# Fitting a minibinder to a bacterial DNA methyltransferase

A binder for this site on bacterial DNA N-6-adenine-methyltransferase faced a mixed chemical problem. A target strand offered backbone hydrogen bonds amid nonpolar side chains, while the neighbouring helices presented aromatic rings and charges. Covering such a surface displaces water, which favors nonpolar groups but is costly for polar groups left without partners.

Target sequence: WSTPQNLFDELNDEFNFTLDPCATDENAKCSKYFTIEDDGLSKDWSNDVVFMNPPYGREIKKWIKKAYEESLSGATVVCLIPA

Starting minibinder, 94 residues: QKRERIILRLFRKYRKEFKESGFLLIIQPYDPNNPDYVYLPEGLSLEELEKALKKVKNETLKEVLSLVLEYGLKVKIENVDGEYFLVVPYRKKQ

The predicted pose of the binder on its target:
Amino acid sequence: WSTPQNLFDELNDEFNFTLDPCATDENAKCSKYFTIEDDGLSKDWSNDVVFMNPPYGREIKKWIKKAYEESLSGATVVCLIPA
Amino acid sequence: QKRERIILRLFRKYRKEFKESGFLLIIQPYDPNNPDYVYLPEGLSLEELEKALKKVKNETLKEVLSLVLEYGLKVKIENVDGEYFLVVPYRKKQ
């Protein structure tokens, strides 16, 4: 499941997202993005406005935890979680 | 498209909280009729959340509720046109 482009565009007009921390080269929504090879969980997001649609599965807790911790450090984070 | 419009309405509803807090989590869909979910009453207390966590079978929802409990975050249940969403609009100050 990926975020529809129209939804992203509407939100981006307001928030000017700078980072997609869990993307692929094919689905990245921001010019700055991390792929699985980059390991976005290990990166510093504190200066970014983050749009996060994390991978489905058992790792989702790690991504939400990272997003919350980075928001305490200065990041602005939007998380959309499919259930 | 209906889901997209509901998400935009939720962002607009929580825009002020999001801009003040820097964190907004929207979880979709929550379906009380799905056997993998459990009914979550509006305005969850921490006690109600602990009970719900024991009953939830959806792994994504279980993981999210576990974090909400661990960090003491507020959770709101939104019913928009018969679709249920969990919204966590606050991240600061535990």
């Amino acid at each position: 499941w990926s975020t529809p482009q129209n939804l992203f565009d509407e939100l981006n007009d307001e928030f000017n997202f700078t980072l997609d921390p869990c993307a692929t080269d094919e689905n990245a929504k921001c010019s700055k993005y991390f792929t699985i090879e980059d390991d976005g969980l290990s990166k510093d997001w504190s200066n970014d406005v983050v749009f996060m649609n994390p991978p489905y599965g058992r790792e989702i807790k790690k991504w939400i935890k990272k997003a919350y911790e980075e928001s305490l450090s200065g990041a602005t984070v939007v998380c959309l979680i499919p259930a | 498209q209906k889901r997209e419009r509901i998400i935009l309405r939720l962002f607009r509803k929580y825009r002020k909280e999001f801009k003040e807090s820097g964190f907004l989590l929207i979880i979709q869909p929550y379906d009380p009729n799905n056997p993998d979910y459990v009914y979550l009453p509006e305005g969850l207390s921490l006690e109600e959340l602990e009970k719900a966590l024991k009953k939830v079978k959806n792994e994504t929802l279980k993981e999210v509720l576990s974090l909400v409990l661990e960090y003491g975050l507020k959770v709101k249940i939104e019913n928009v046109d018969g679709e249920y969403f969990l919204v966590v609009p606050y991240r600061k100050k535990q």

In the starting model, the binder's first strand paired with the target strand, flanked by binder helices 1 and 3. All structures and outcomes here were computed, and no affinity was measured. Each variant was made from the running best and compared with it, and only improvements were carried forward. Residues belong to the binder unless marked as the target's.

## 1. p.Ile27Val + p.Glu70Lys

Predicted binding was stronger, and this pair became the running best. Strand residue 27 only grazed target Ile81 and Ala83, before and after, while position 70 in helix 3 lost a marginal contact with target Lys61. Elsewhere, Tyr90 gained packing against target Leu72, and Leu67 left target Lys61. These contacts did not clearly explain the gain.

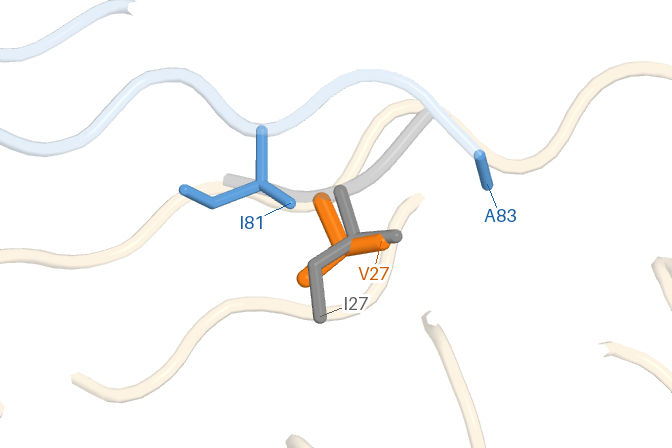
The p.Ile27Val site, with the old side chain gray, the new one orange, and target Ile81 and Ala83 blue. Each close-up shows one of several predicted models, with close polar atoms joined by dashes; a bond that most other predictions lack is treated as absent in the text.

## 2. p.Arg12Leu + p.Glu63Met

Computed binding went down sharply. Arg12 in helix 1 had formed a salt bridge with target Glu10, and Glu63 in helix 3 had rested against target Lys61. The variant could not be placed reliably. Removing charges that complemented the target may have been responsible.

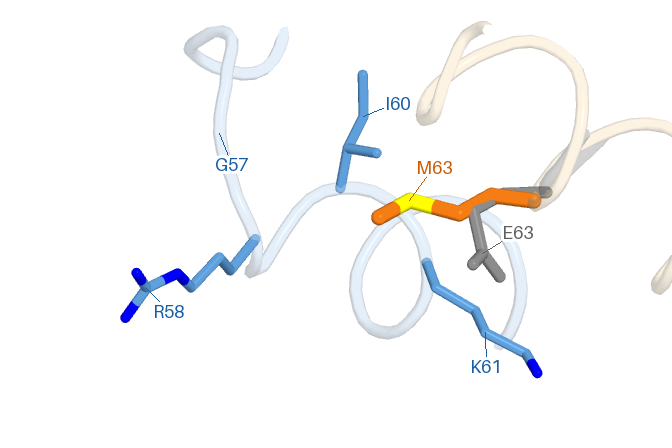
The p.Glu63Met site with target Gly57, Arg58, Ile60 and Lys61.

## 3. p.Leu24Tyr + p.Tyr71Asp

This pair brought a large predicted loss. Leu24 had made backbone hydrogen bonds with target Val77 and Cys79, while Tyr71 in helix 3 had leaned on target Tyr68. No dependable complex emerged. Extra bulk in the strand, or a carboxylate facing an aromatic ring, could have spoiled the fit.

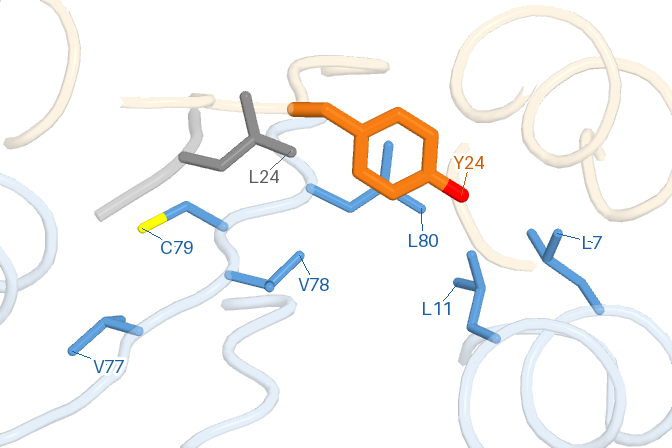
The p.Leu24Tyr replacement laid onto the earlier pose, with target Leu7, Leu11 and Val77 through Leu80.

## 4. p.Leu25Asn + p.Tyr84Phe

Predicted binding was much weaker. Strand residue Leu25 had nestled against target Cys79 and Ile81, whereas Tyr84 in strand 3 had no lasting target contact. The variant's placement was uncertain, but losing leucine's nonpolar fit seemed the likelier cause.

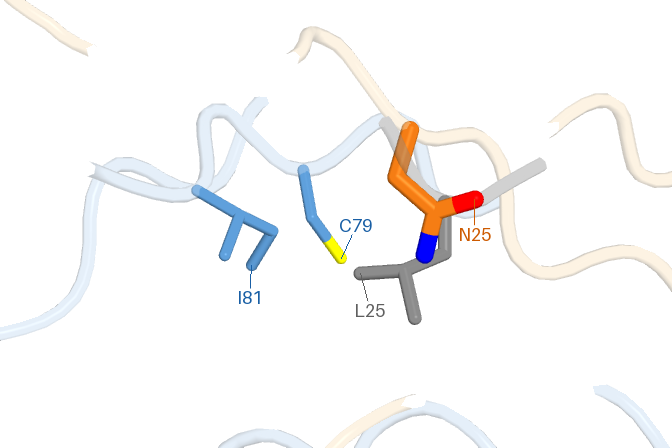
The p.Leu25Asn site with target Cys79 and Ile81.

## 5. p.Phe18Tyr + p.Ile26Glu

These replacements were expected to reduce affinity greatly. Phe18 in helix 1 had covered target Phe15 and Thr76 through Val78. Ile26 had paired its backbone with target Cys79 and Ile81 and touched target Leu80. The model found no convincing arrangement, perhaps because both replacements added polarity beside a largely nonpolar surface.

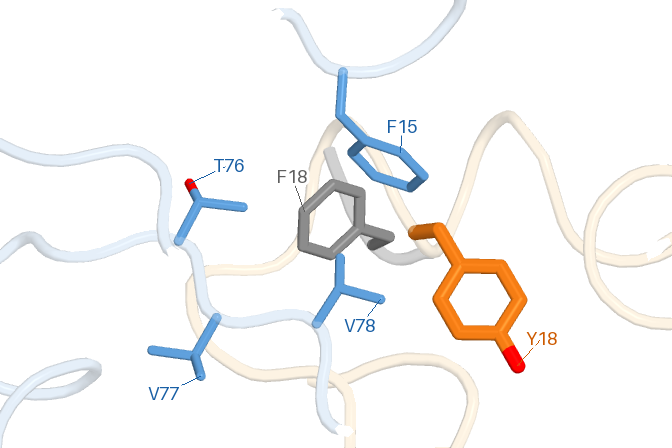
The p.Phe18Tyr site with target Phe15, Thr76, Val77 and Val78.

## 6. p.Leu67Tyr + p.Tyr71Asn

Computed binding went down. In helix 3, Leu67 had only brushed target Ile64, whereas Tyr67 packed against target Ile64 and Lys65. Asn71 still met target Tyr68. However, Phe23, Thr60 and Tyr90 lost packing with target Cys79, Ala83 and Leu72, respectively, suggesting that the local changes disturbed the wider fit.

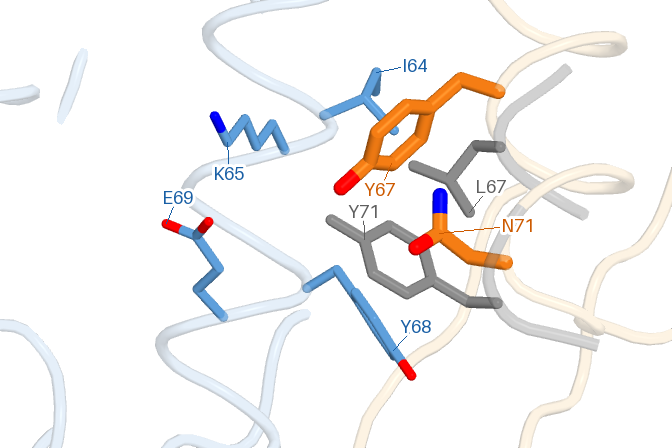
The p.Leu67Tyr + p.Tyr71Asn sites with target Ile64, Lys65, Tyr68 and Glu69.

## 7. p.Phe23Asp + p.Leu24Tyr

A large predicted loss followed. Loop residue Phe23 had lain against target Ala67, Tyr68, Ser71 and Cys79, beside the backbone pairing of Leu24. No trustworthy binding mode remained. Aspartate would be costly to bury there, but p.Leu24Tyr also appeared in variant 3 and could have contributed.

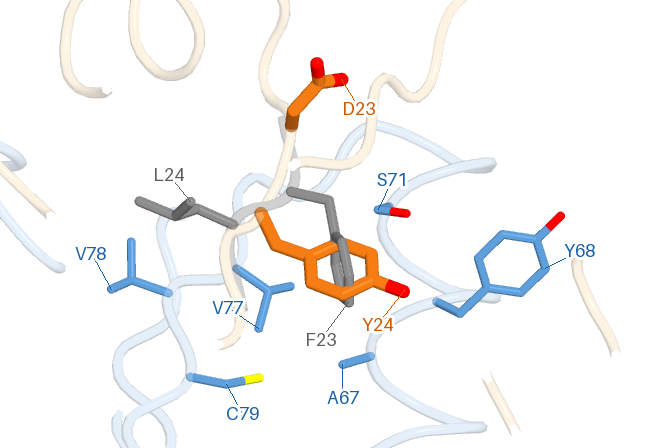
The p.Phe23Asp + p.Leu24Tyr sites with target Ala67, Tyr68, Ser71 and Val77 through Cys79.

## 8. p.Gln28Met

This replacement was expected to enhance affinity and joined the running best. Strand residue Gln28 had made a backbone hydrogen bond with target Ile81; Met28 packed against that residue instead. Its flexible, nonpolar side chain plausibly suited isoleucine better.

The effects spread further. Arg15 gained a hydrogen bond to the backbone of target Glu14 and packing with target Phe15, and the Gly22 backbone bonded to target Thr76. Meanwhile, Phe18 lost contact with target Phe15, Thr76 and Val77.

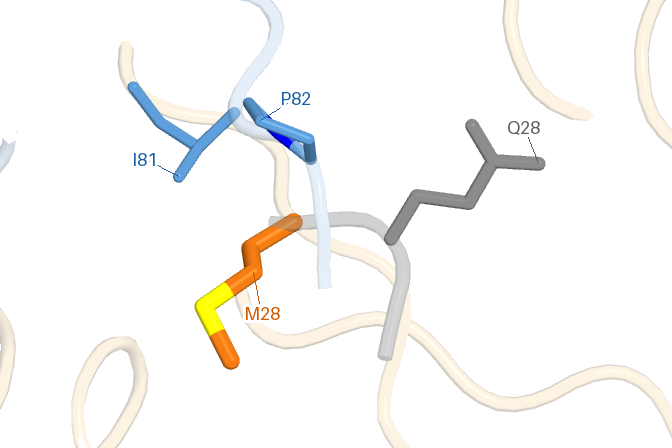
The p.Gln28Met site with target Ile81 and Pro82.

## 9. p.Leu73Glu + p.Tyr90Phe

Predicted binding was weaker. Loop residue Leu73 had touched target Tyr68, but glutamate found no consistent partner. In strand 3, Phe90 kept target Tyr68 but lost target Leu72, and Lys92 lost its hydrogen bond to that leucine's backbone. Poorer coverage of this nonpolar patch may explain the decline.

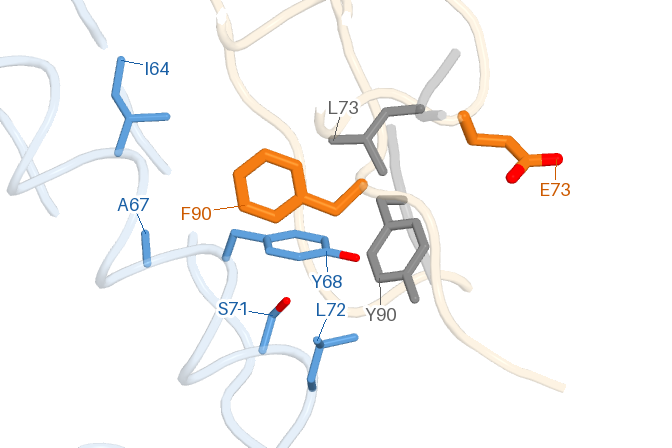
The p.Leu73Glu + p.Tyr90Phe sites with target Ile64, Ala67, Tyr68, Ser71 and Leu72.

## 10. p.Leu8Ala + p.Ser21Asn

Computed binding went up, and both replacements were kept. Leu8 in helix 1 had contacted target Leu7, Glu10 and Leu11, of which alanine reached only the glutamate. Loop residue Asn21 settled against target Thr76, which serine had scarcely reached. The longer side chain may have helped, although neither replacement was tested alone.

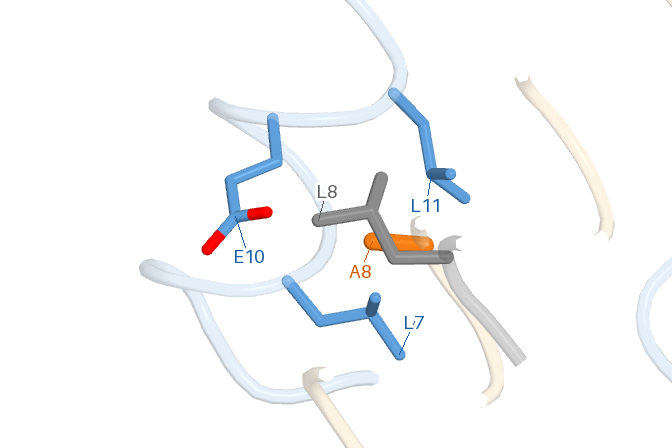
The p.Leu8Ala site with target Leu7, Glu10 and Leu11.

## 11. p.Phe11Ala

Predicted binding was essentially unchanged, so Phe11 stayed. This helix 1 residue had contacted target Leu11, Phe15, Val78 and Leu80, while alanine retained only target Phe15. New contacts elsewhere, including a backbone hydrogen bond between Phe23 and target Ala75, may have compensated for the missing ring.

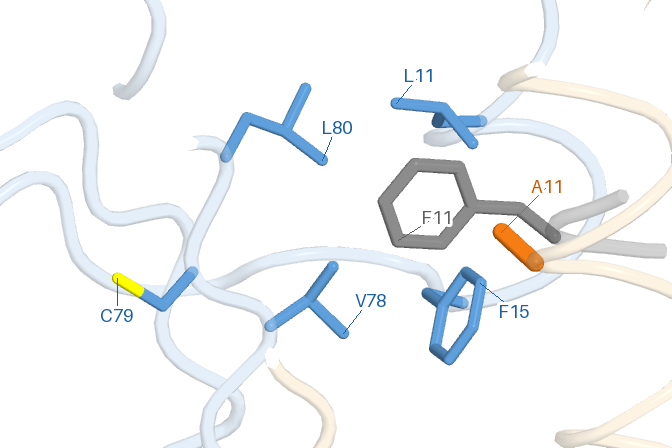
The p.Phe11Ala site with target Leu11, Phe15, Val78, Cys79 and Leu80.

## 12. p.Pro29Ala + p.Glu63Asp

The predicted loss was large. Strand residue Pro29 had packed against target Ala83, which alanine merely skimmed. Glu63 had contacted target Ile60 and Lys61; the shorter aspartate kept only the lysine, adding a hydrogen bond to its backbone. The binder shifted, and Asn21 left target Thr76. With charge preserved, side-chain reach or proline's rigidity may have mattered.

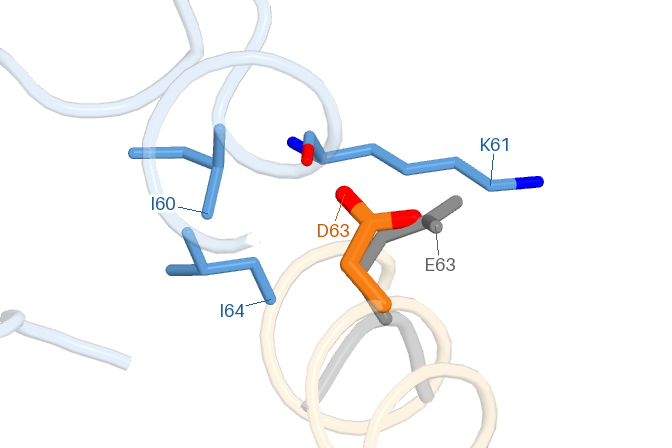
The p.Glu63Asp site with target Ile60, Lys61 and Ile64.

## 13. p.Glu4Lys + p.Leu67Met

Computed binding held about level, and the running best stood. Position 4 in helix 1 touched target Pro4 with either charge. Met67 kept leucine's contact with target Ile64 and also reached target Lys61 and Lys65, yet the broader packing brought the pair no evident advantage.

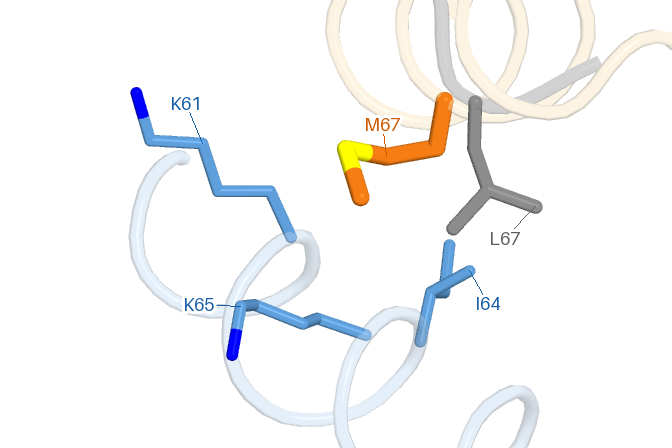
The p.Leu67Met site with target Lys61, Ile64 and Lys65.

## 14. p.Pro29Phe + p.Lys92Ser

This pair was expected to reduce affinity. Position 29 traded target Ala83 for target Trp1 and Pro82. Loop residue 92 gave up target Leu72 and only grazed target Tyr68. The binder moved, and Arg12, Arg15 and Asn21 lost contacts as in variant 12, hinting that proline helped maintain the alignment.

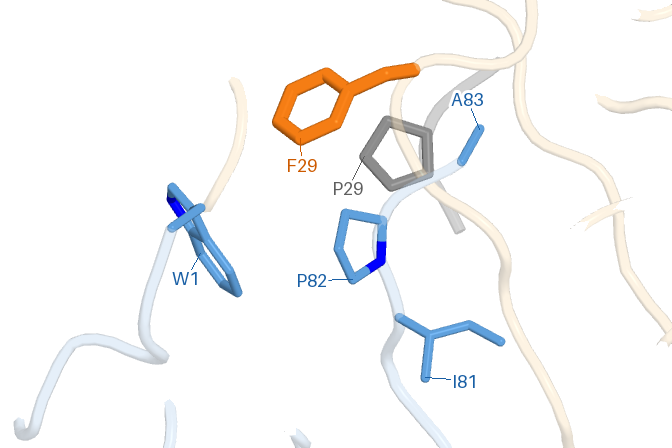
The p.Pro29Phe site with target Trp1, Ile81, Pro82 and Ala83.

## 15. p.Ile26Gln

Predicted binding was far weaker. In the running best, the strand pairing had slipped by one residue relative to the start, so Ile26 now packed against target Ile64, Cys79 and Ile81. Glutamine left no reliably modelled complex. Consistent with variant 5, this suggested a need for a nonpolar side chain here.

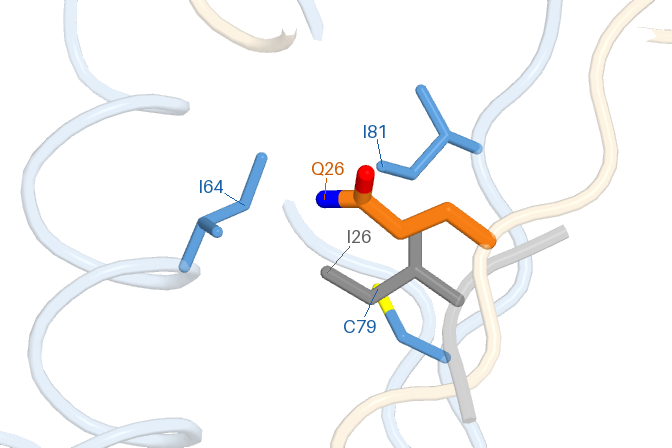
The p.Ile26Gln site with target Ile64, Cys79 and Ile81.

## 16. p.Asn21Lys + p.Leu25Asn

Computed binding went down steeply. Lys21 hardly reached target Thr76, where asparagine had packed. Asn25 preserved leucine's backbone pairing with target Val77 and Cys79, adding a hydrogen bond to the former's backbone and packing against target Val78. However, Arg12 and Arg15 lost contacts with target Glu14. Intact strand pairing was apparently not enough.

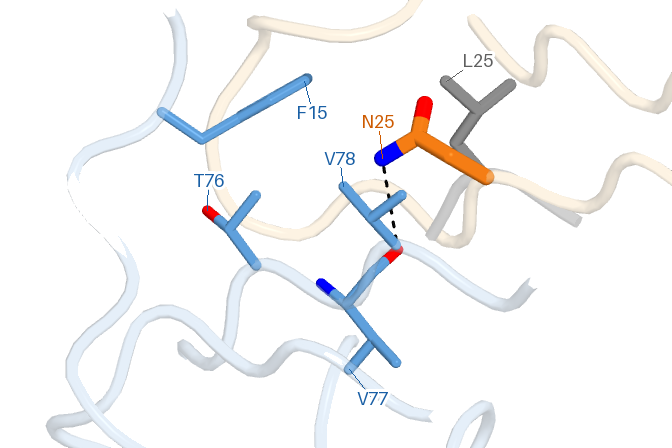
The p.Leu25Asn site with target Phe15, Thr76, Val77 and Val78.

## 17. p.Leu25Met

This replacement caused a large predicted loss. Leucine's backbone hydrogen bonds to target Val77 and Cys79 gave way to a glancing contact with the cysteine. Since methionine is also nonpolar, leucine's branched shape probably mattered alongside its hydrophobicity, a reading that also fitted both asparagine variants.

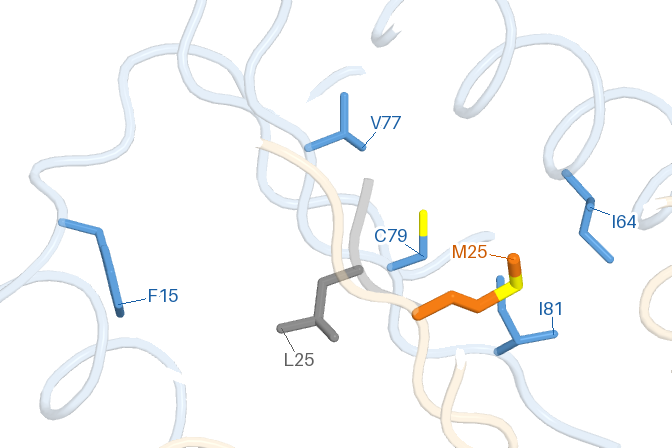
The p.Leu25Met site with target Phe15, Ile64, Val77, Cys79 and Ile81.

## The overall best and what the target wants

Variant 10 was the overall best, with far stronger predicted binding than the start and a confidently modelled interface. It carried p.Leu8Ala + p.Ser21Asn + p.Ile27Val + p.Gln28Met + p.Glu70Lys.

Final sequence: QKRERIIARLFRKYRKEFKENGFLLIVMPYDPNNPDYVYLPEGLSLEELEKALKKVKNETLKEVLSLVLKYGLKVKIENVDGEYFLVVPYRKKQ

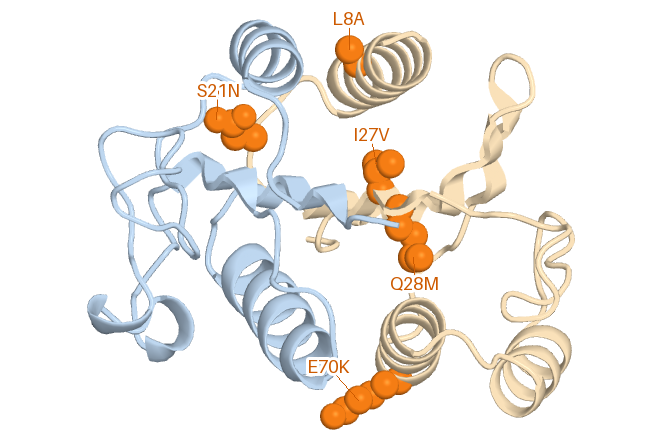
The final complex, with the target pale blue, the binder pale orange, and side chains that differ from the start as orange spheres.

The predictions favored a nonpolar binder segment pairing with target Val77, Cys79 and Ile81 through the backbones of Phe23, Leu25 and Val27. Single replacements gave the clearest support for branched, nonpolar Leu25 and Ile26, and for methionine over glutamine at 28.

Around that core, the evidence came mostly from pairs. It favored nonpolar or aromatic Leu24, Tyr71, Leu73 and Tyr90 around target Tyr68, complementary charges at Arg12 and Glu63 facing target Glu10 and Lys61, Asn21 beside target Thr76, and a rigid Pro29. Positions 4, 8 and 11 tolerated change, and 67 accepted methionine. The predictions argued against putting polar side chains in the nonpolar core, swapping leucine for methionine at 25, or accepting extra local contacts that pull the rest of the binder out of alignment.